Minibinder variants against a regulator of ribonuclease activity B domain

An exposed phenylalanine on a β-strand marked the binding site on the target, a regulator of ribonuclease activity B domain-containing protein. The starting 67-residue minibinder paired its second strand with that strand and laid its second helix against a neighboring target helix. Every statement about binding here rests on a computed assessment of a modelled structure, and nothing was measured.

Target sequence: MTRDYEQFPDDDNGNVLWQMAEDGDDLTELHEIEFSIAFHDQKNAEQCALYLLYQEQKVSLFQDDSVEPNEWVITIFVNMEPEYSDIVDLEQWFASIAEKFQGEYDGWGCMAYVFEEDEEDDLLQ

Starting binder: RRYRLTRAELAEVARLNPVLLRAAVELGLRVQPFRDARSGFAVFVFSRPHWPADRPYDPDRPFPWAR

Co-folded model of the target and the binder:
Amino acid sequence: MTRDYEQFPDDDNGNVLWQMAEDGDDLTELHEIEFSIAFHDQKNAEQCALYLLYQEQKVSLFQDDSVEPNEWVITIFVNMEPEYSDIVDLEQWFASIAEKFQGEYDGWGCMAYVFEEDEEDDLLQ
Amino acid sequence: RRYRLTRAELAEVARLNPVLLRAAVELGLRVQPFRDARSGFAVFVFSRPHWPADRPYDPDRPFPWAR
């Protein structure tokens, strides 16, 4: 498989997306992408999560006590085809929001494609 | 109406996310229980009802209120 560097630029995001394609993932299908923002202050995290909810985002907030100092982590769930330019646009937006509330944007992940399908199957109700 | 959460689940979300639960009541948000397999923590996912947990992201309308 030959890499198209317009679709998969030579940077961290392009490398992740290229690896997904090489692994046989169909990037034309919708994935639930998880973007993360980390905080050291619970009140800042809560205010950021509230802001995101008013911006009609799908979010969770939990305390990660597996690290020192402990972090409060917001996850934003976006249903999308994982295209490079859209990922970058969302990262820039979420990073600006993180900065507004004294948090730090902490990247995105694609475990959601397995997680979203497994979670729906696990929730058979 | 609390058809989605049991009394025990309501108590847990009130313990874990009291500020977000208050917002959920005020905004009529959907709250879905979830257990993070990696950390083992019970978490709750908050979203607008009839909204975009299922709606695909549209780059021409990235955020329907903002653009």

Each variant was made from, and compared with, the best design so far, called the parent.

1. F to V at position 46 was predicted to weaken binding sharply. In the parent, this second-strand residue rested on target L53 and formed a backbone hydrogen bond with target V59. The variant could not be placed reliably. Valine has the same backbone groups, so the missing ring was the likely cause.

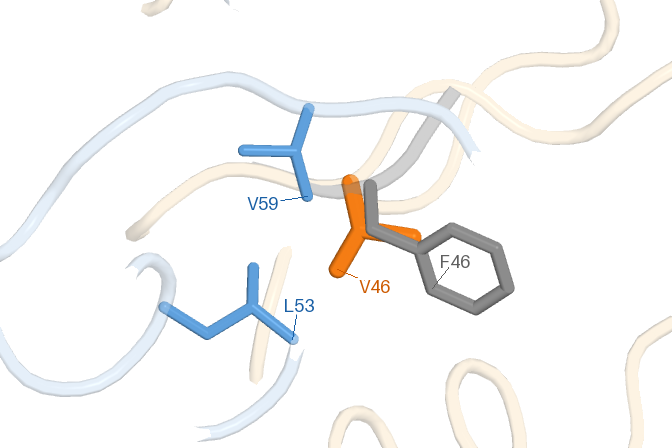
F to V at position 46, with the old side chain gray, the new one orange and target L53 and V59 blue. The close-ups each come from a single predicted structure, whose polar contacts are dashed; some don't hold up in repeat predictions, and the text doesn't count them.

2. P to H at position 33, F to Y at position 41 and P to Y at position 52 left the ranking about level. H33, in the first strand, found no lasting partner. Y41, in the second, traded contact with target F62 for a hydrogen bond to target D65, and loop residue Y52 leaned more fully on target E56. The pose shifted and binder V43 left target F62, so gains and losses may have cancelled.

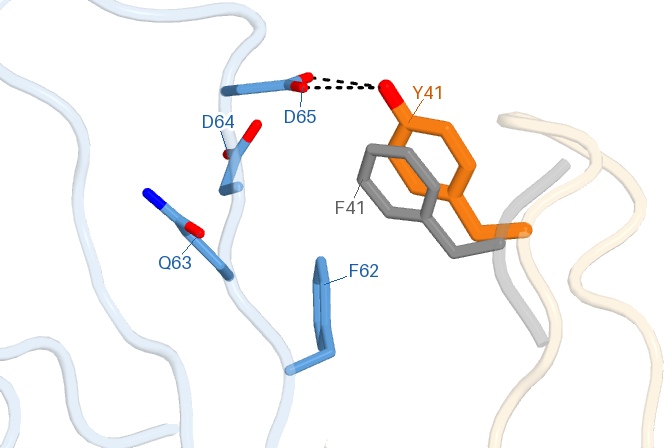
F to Y at position 41, with target F62, Q63, D64 and D65.

3. L to M at position 27 and P to V at position 33 made little difference in silico. L27, in the second helix, had lain against target Y54, whereas methionine only grazed target L53 and Y54. Position 33 stayed out of the interface, and a shifted pose again separated binder V43 from target F62.

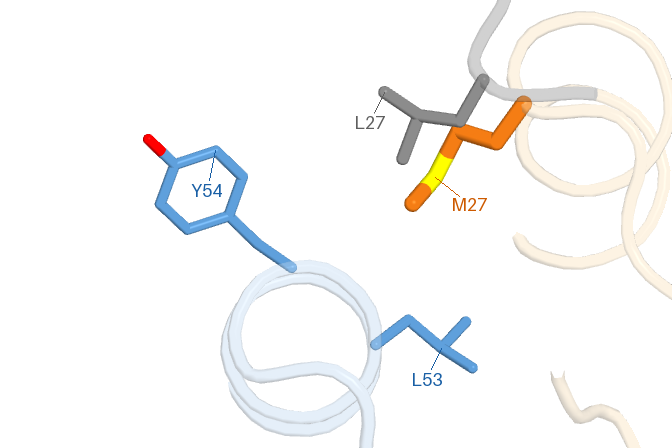
L to M at position 27, with target L53 and Y54.

4. L to Y at position 27 with F to E at position 46 ranked far lower. No reliable pose remained. A carboxylate beside hydrophobic target L53 was a plausible cause, although the tyrosine's share could not be separated.

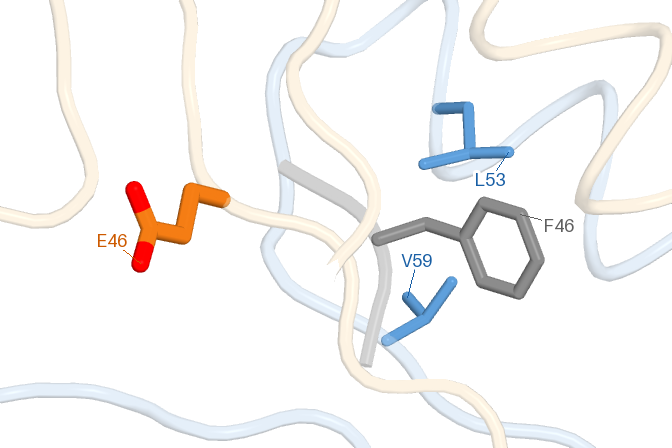
F to E at position 46, laid onto the parent's pose, with target L53 and V59.

5. W to R at position 65 was predicted to bind about as well as the parent. The third-strand tryptophan had touched target Q55, while arginine formed a salt bridge with target D89 and lay against target W93. These contacts brought no net advantage, and the edit was not kept.

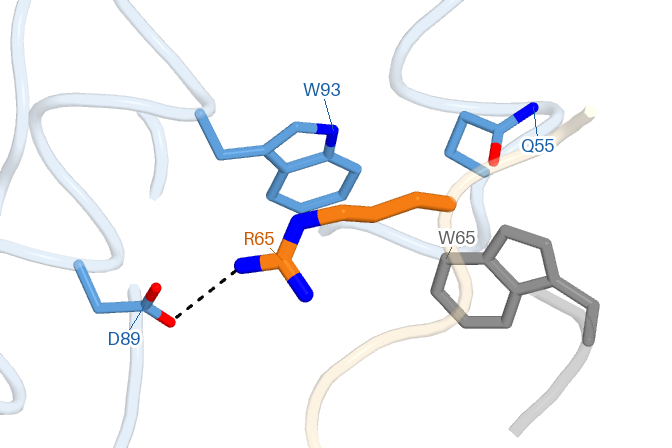
W to R at position 65, with the parent laid onto the new pose near target Q55, D89 and W93.

6. L to D at position 20 and R to K at position 48 underperformed badly in silico. L20, in the second helix, had nestled among target A49, L50 and L61, and loop residue R48 had met target E56. The variant had no dependable placement. Burying an acid probably cost more than exchanging basic residues, but neither edit was tested alone.

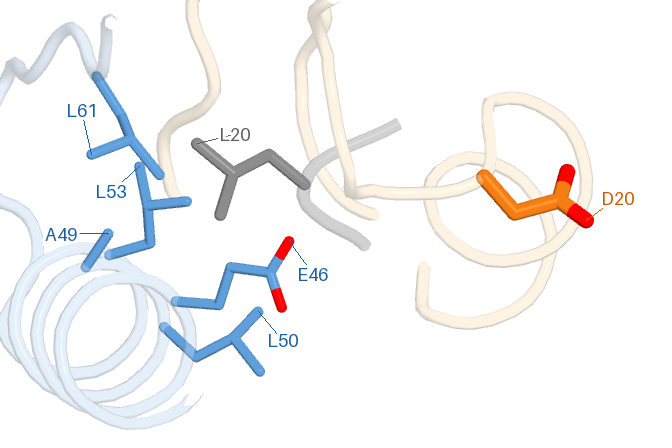
L to D at position 20, laid onto the parent's pose, with target A49, L50 and L61.

7. L to Y at position 20 was predicted to bind much worse. Its pose was also uncertain. Together with the aspartate variant, this suggested that the patch at target A49, L50 and L61 suited a nonpolar side chain of moderate size.

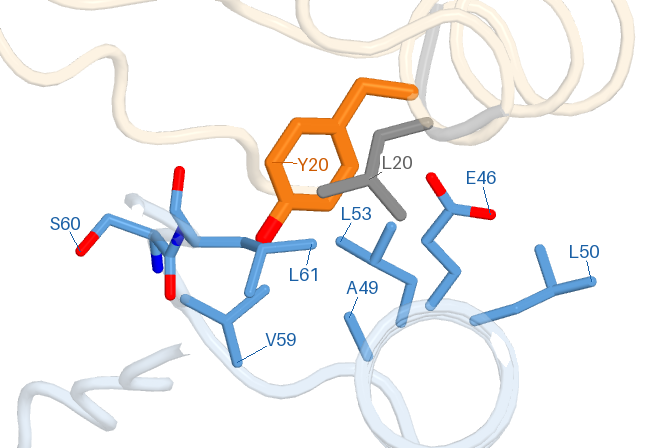
L to Y at position 20, with target A49, L50, L53 and L61.

8. L to E at position 29 ranked far below the parent. This loop leucine had contacted target L53, and without it the model settled on no convincing arrangement. Charge appeared poorly tolerated against this greasy face of the target helix.

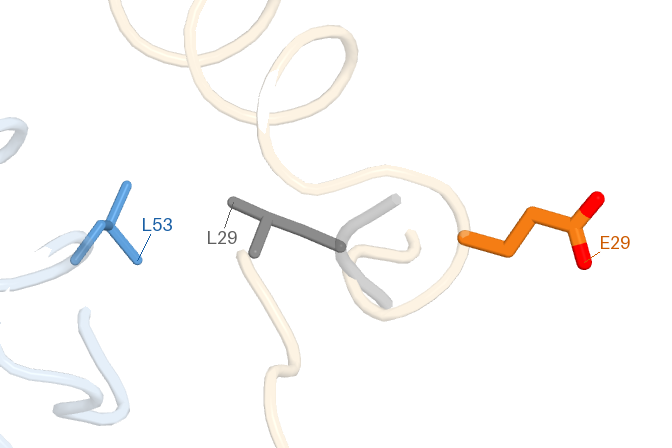
L to E at position 29, laid onto the parent's pose, with target L53.

9. F to I at position 46 greatly weakened predicted binding. As with valine, no trustworthy pose emerged. Hydrophobicity alone seemed insufficient beside target L53, perhaps because a β-branched side chain could not fill the space of a flat ring.

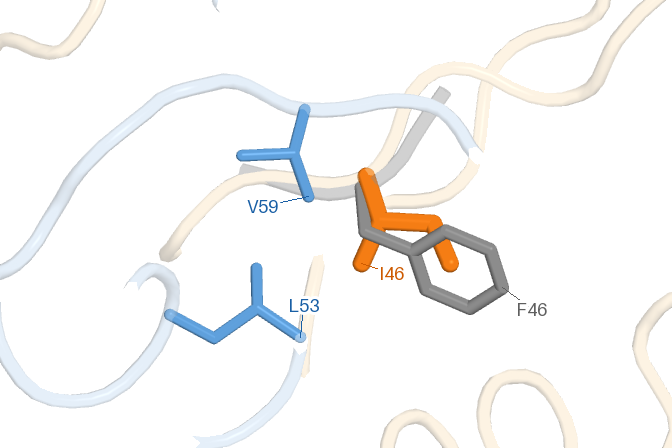
F to I at position 46, with target L53 and V59.

10. L to F at position 29, S to F at position 47 and R to A at position 55 ranked lower. F29 still met target L53, second-strand F47 still met target K58, and loop position 55 still skimmed target N79. The contacts did not explain the decline.

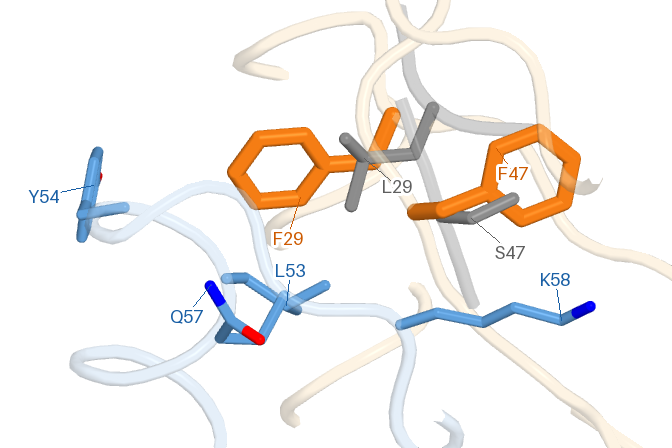
S to F at position 47 and L to F at position 29, with target L53, Y54, Q57 and K58.

11. P to Y at position 64 was predicted to strengthen binding greatly, and this variant became the parent. The third-strand proline had scarcely reached target E56. In a shifted pose, tyrosine lay against target Q19, M20, D23 and A112, hydrogen-bonded to D23 and paired its backbone with target C110. Proline lacks a backbone NH, so the edit plausibly enabled strand pairing while adding a ring with a polar tip. Binder Y57 lost its backbone pairing with target N79, while binder R38 and R48 gained hydrogen bonds to the target backbone at D106 and L53, respectively.

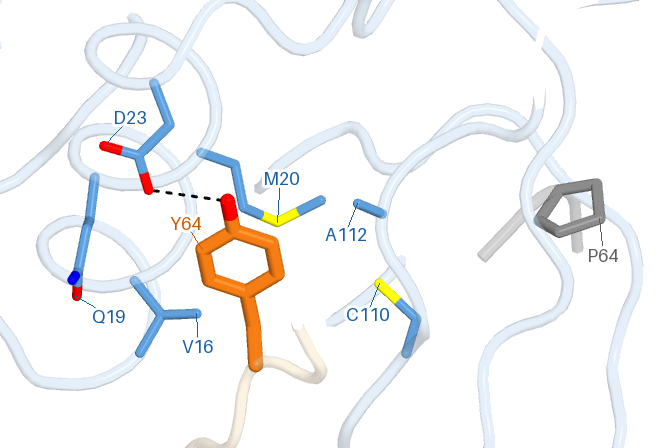
P to Y at position 64, with the old binder laid onto the new pose near target Q19, M20, D23, C110 and A112.

12. F to Q at position 41 and D to T at position 54 outperformed the parent in silico, and both were carried forward. Glutamine retained the ring's contact with target F62 and added hydrogen bonds to the backbone of target Q63 and D65. Loop residue D54 had lacked a steady partner, whereas threonine hydrogen-bonded to target E32 and K58. Either edit may have helped, since neutral polar groups should suit this acidic surface.

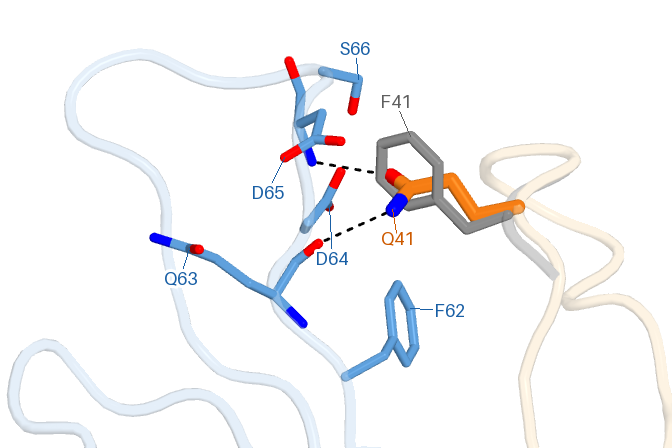
F to Q at position 41, with target F62 through S66.

13. L to I at position 29 with F to V at position 46 was predicted to bind far worse. I29 only brushed target L53, although V46 touched it and kept the backbone bond to target V59. Binder N17 lost its hydrogen bond to target L61, and binder L20 lost target L50. Strand pairing thus survived while the neighboring helix seemed to loosen.

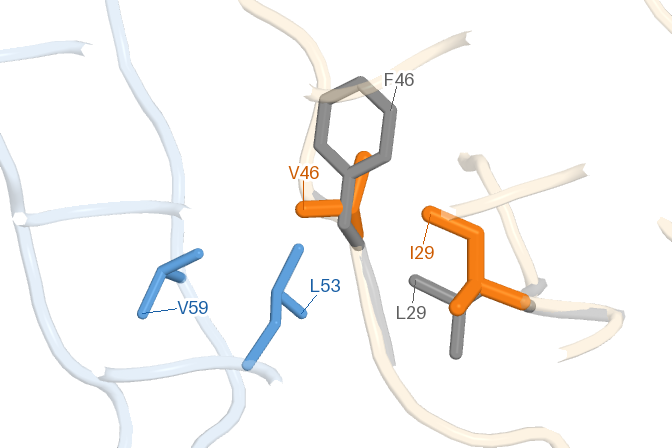
F to V at position 46 and L to I at position 29, with target L53 and V59.

14. F to R at position 34, R to Y at position 48 and W to L at position 51 ranked higher, giving the next parent. In the first strand, R34 exchanged contact with target F77 for salt bridges to target E32 and E34. Y48 preserved the hydrogen bond to the target L53 backbone and the contact with target E56, and now also covered L53, which binder F46 ceased to touch. Loop position 51 remained marginal. Charge pairing and the new ring contact were both plausible contributors, but neither was isolated.

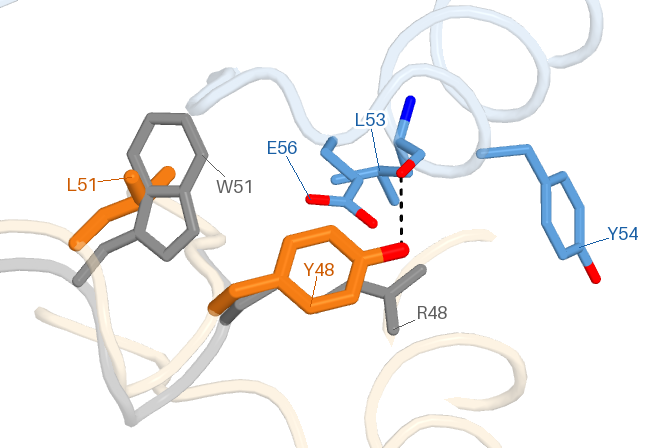
R to Y at position 48 and W to L at position 51, with target L53, Y54 and E56.

15. F to V at position 44 was predicted to weaken binding. Both versions of this second-strand residue made only glancing contact with target V59, S60 and L61, leaving the loss unexplained. The ring may have supported the binder's own core.

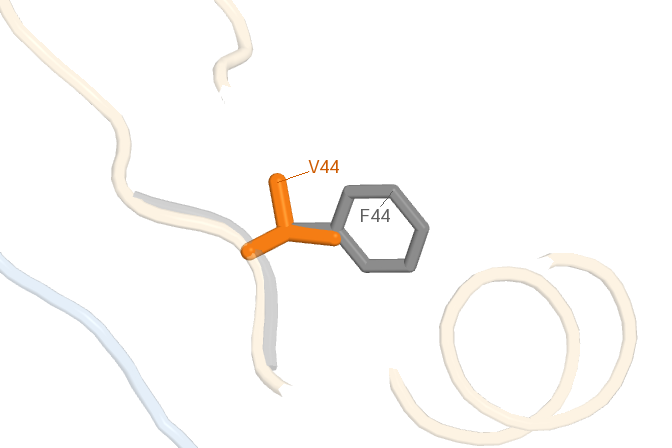
F to V at position 44, with no target residue close enough to be drawn.

16. S to K at position 47 and R to F at position 61 ranked alongside the parent and were not kept. K47 stayed against target K58. In the loop, F61 retained target V114 but gave up target M111 and A112. Binder R55 picked up those residues, possibly compensating.

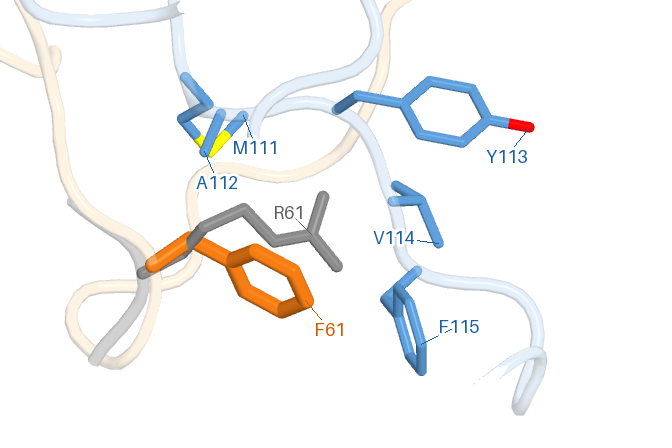
R to F at position 61, with target M111 through F115.

17. Y to P at position 48 and R to E at position 55 left predicted binding essentially unchanged, so the parent stood. Proline lost target L53 but lay along target E56, Q57 and K58. Position 55 bonded to target E32 through its own backbone, which may explain why reversing its charge was tolerated.

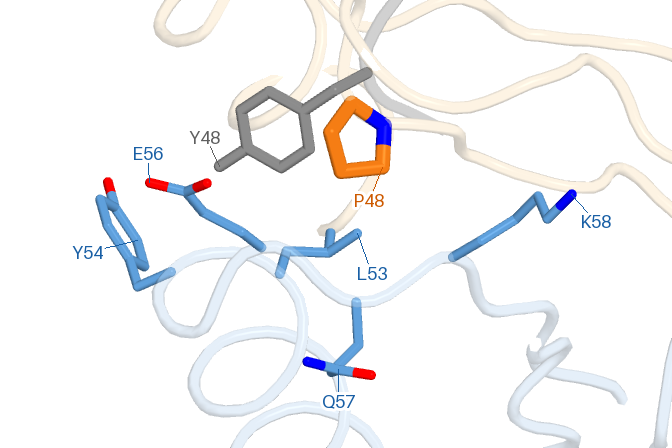
Y to P at position 48, with target L53, E56, Q57 and K58.

Variant 14 was the best design, ranking far above the start with a confidently predicted interface. It carried R34, Q41, Y48, L51, T54 and Y64.

Final binder: RRYRLTRAELAEVARLNPVLLRAAVELGLRVQPRRDARSGQAVFVFSYPHLPATRPYDPDRPFYWAR

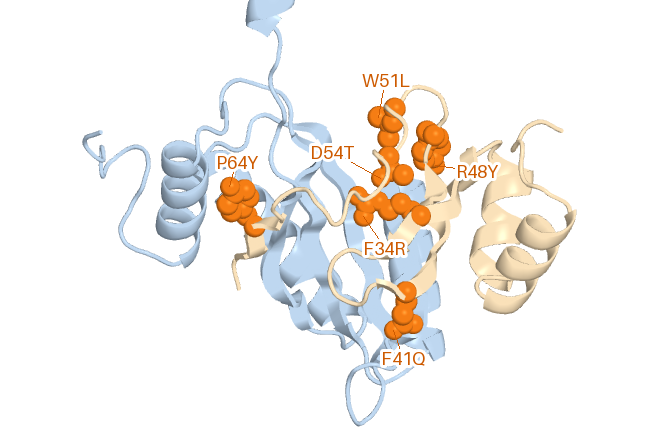
The whole final complex, with the target pale blue, the binder pale orange and side chains that differ from the start as orange spheres.

Against this target, the predictions favored leucines at binder positions 20 and 29, facing the hydrophobic helix around target L50 and L53. They also favored phenylalanines at binder positions 44 and 46, on the strand paired with target V59. The clearest gain came from tyrosine at binder position 64, which reached target M20 and D23 and paired with target C110. Around these anchors, the preferred combinations included binder Q41 and T54 for hydrogen bonds, R34 opposite target E32 and E34, and Y48 over target L53, although position 48 also tolerated proline.

The predictions argued against acids at binder positions 20, 29 and 46, tyrosine at 20, smaller β-branched residues at 44 and 46, and proline at 64.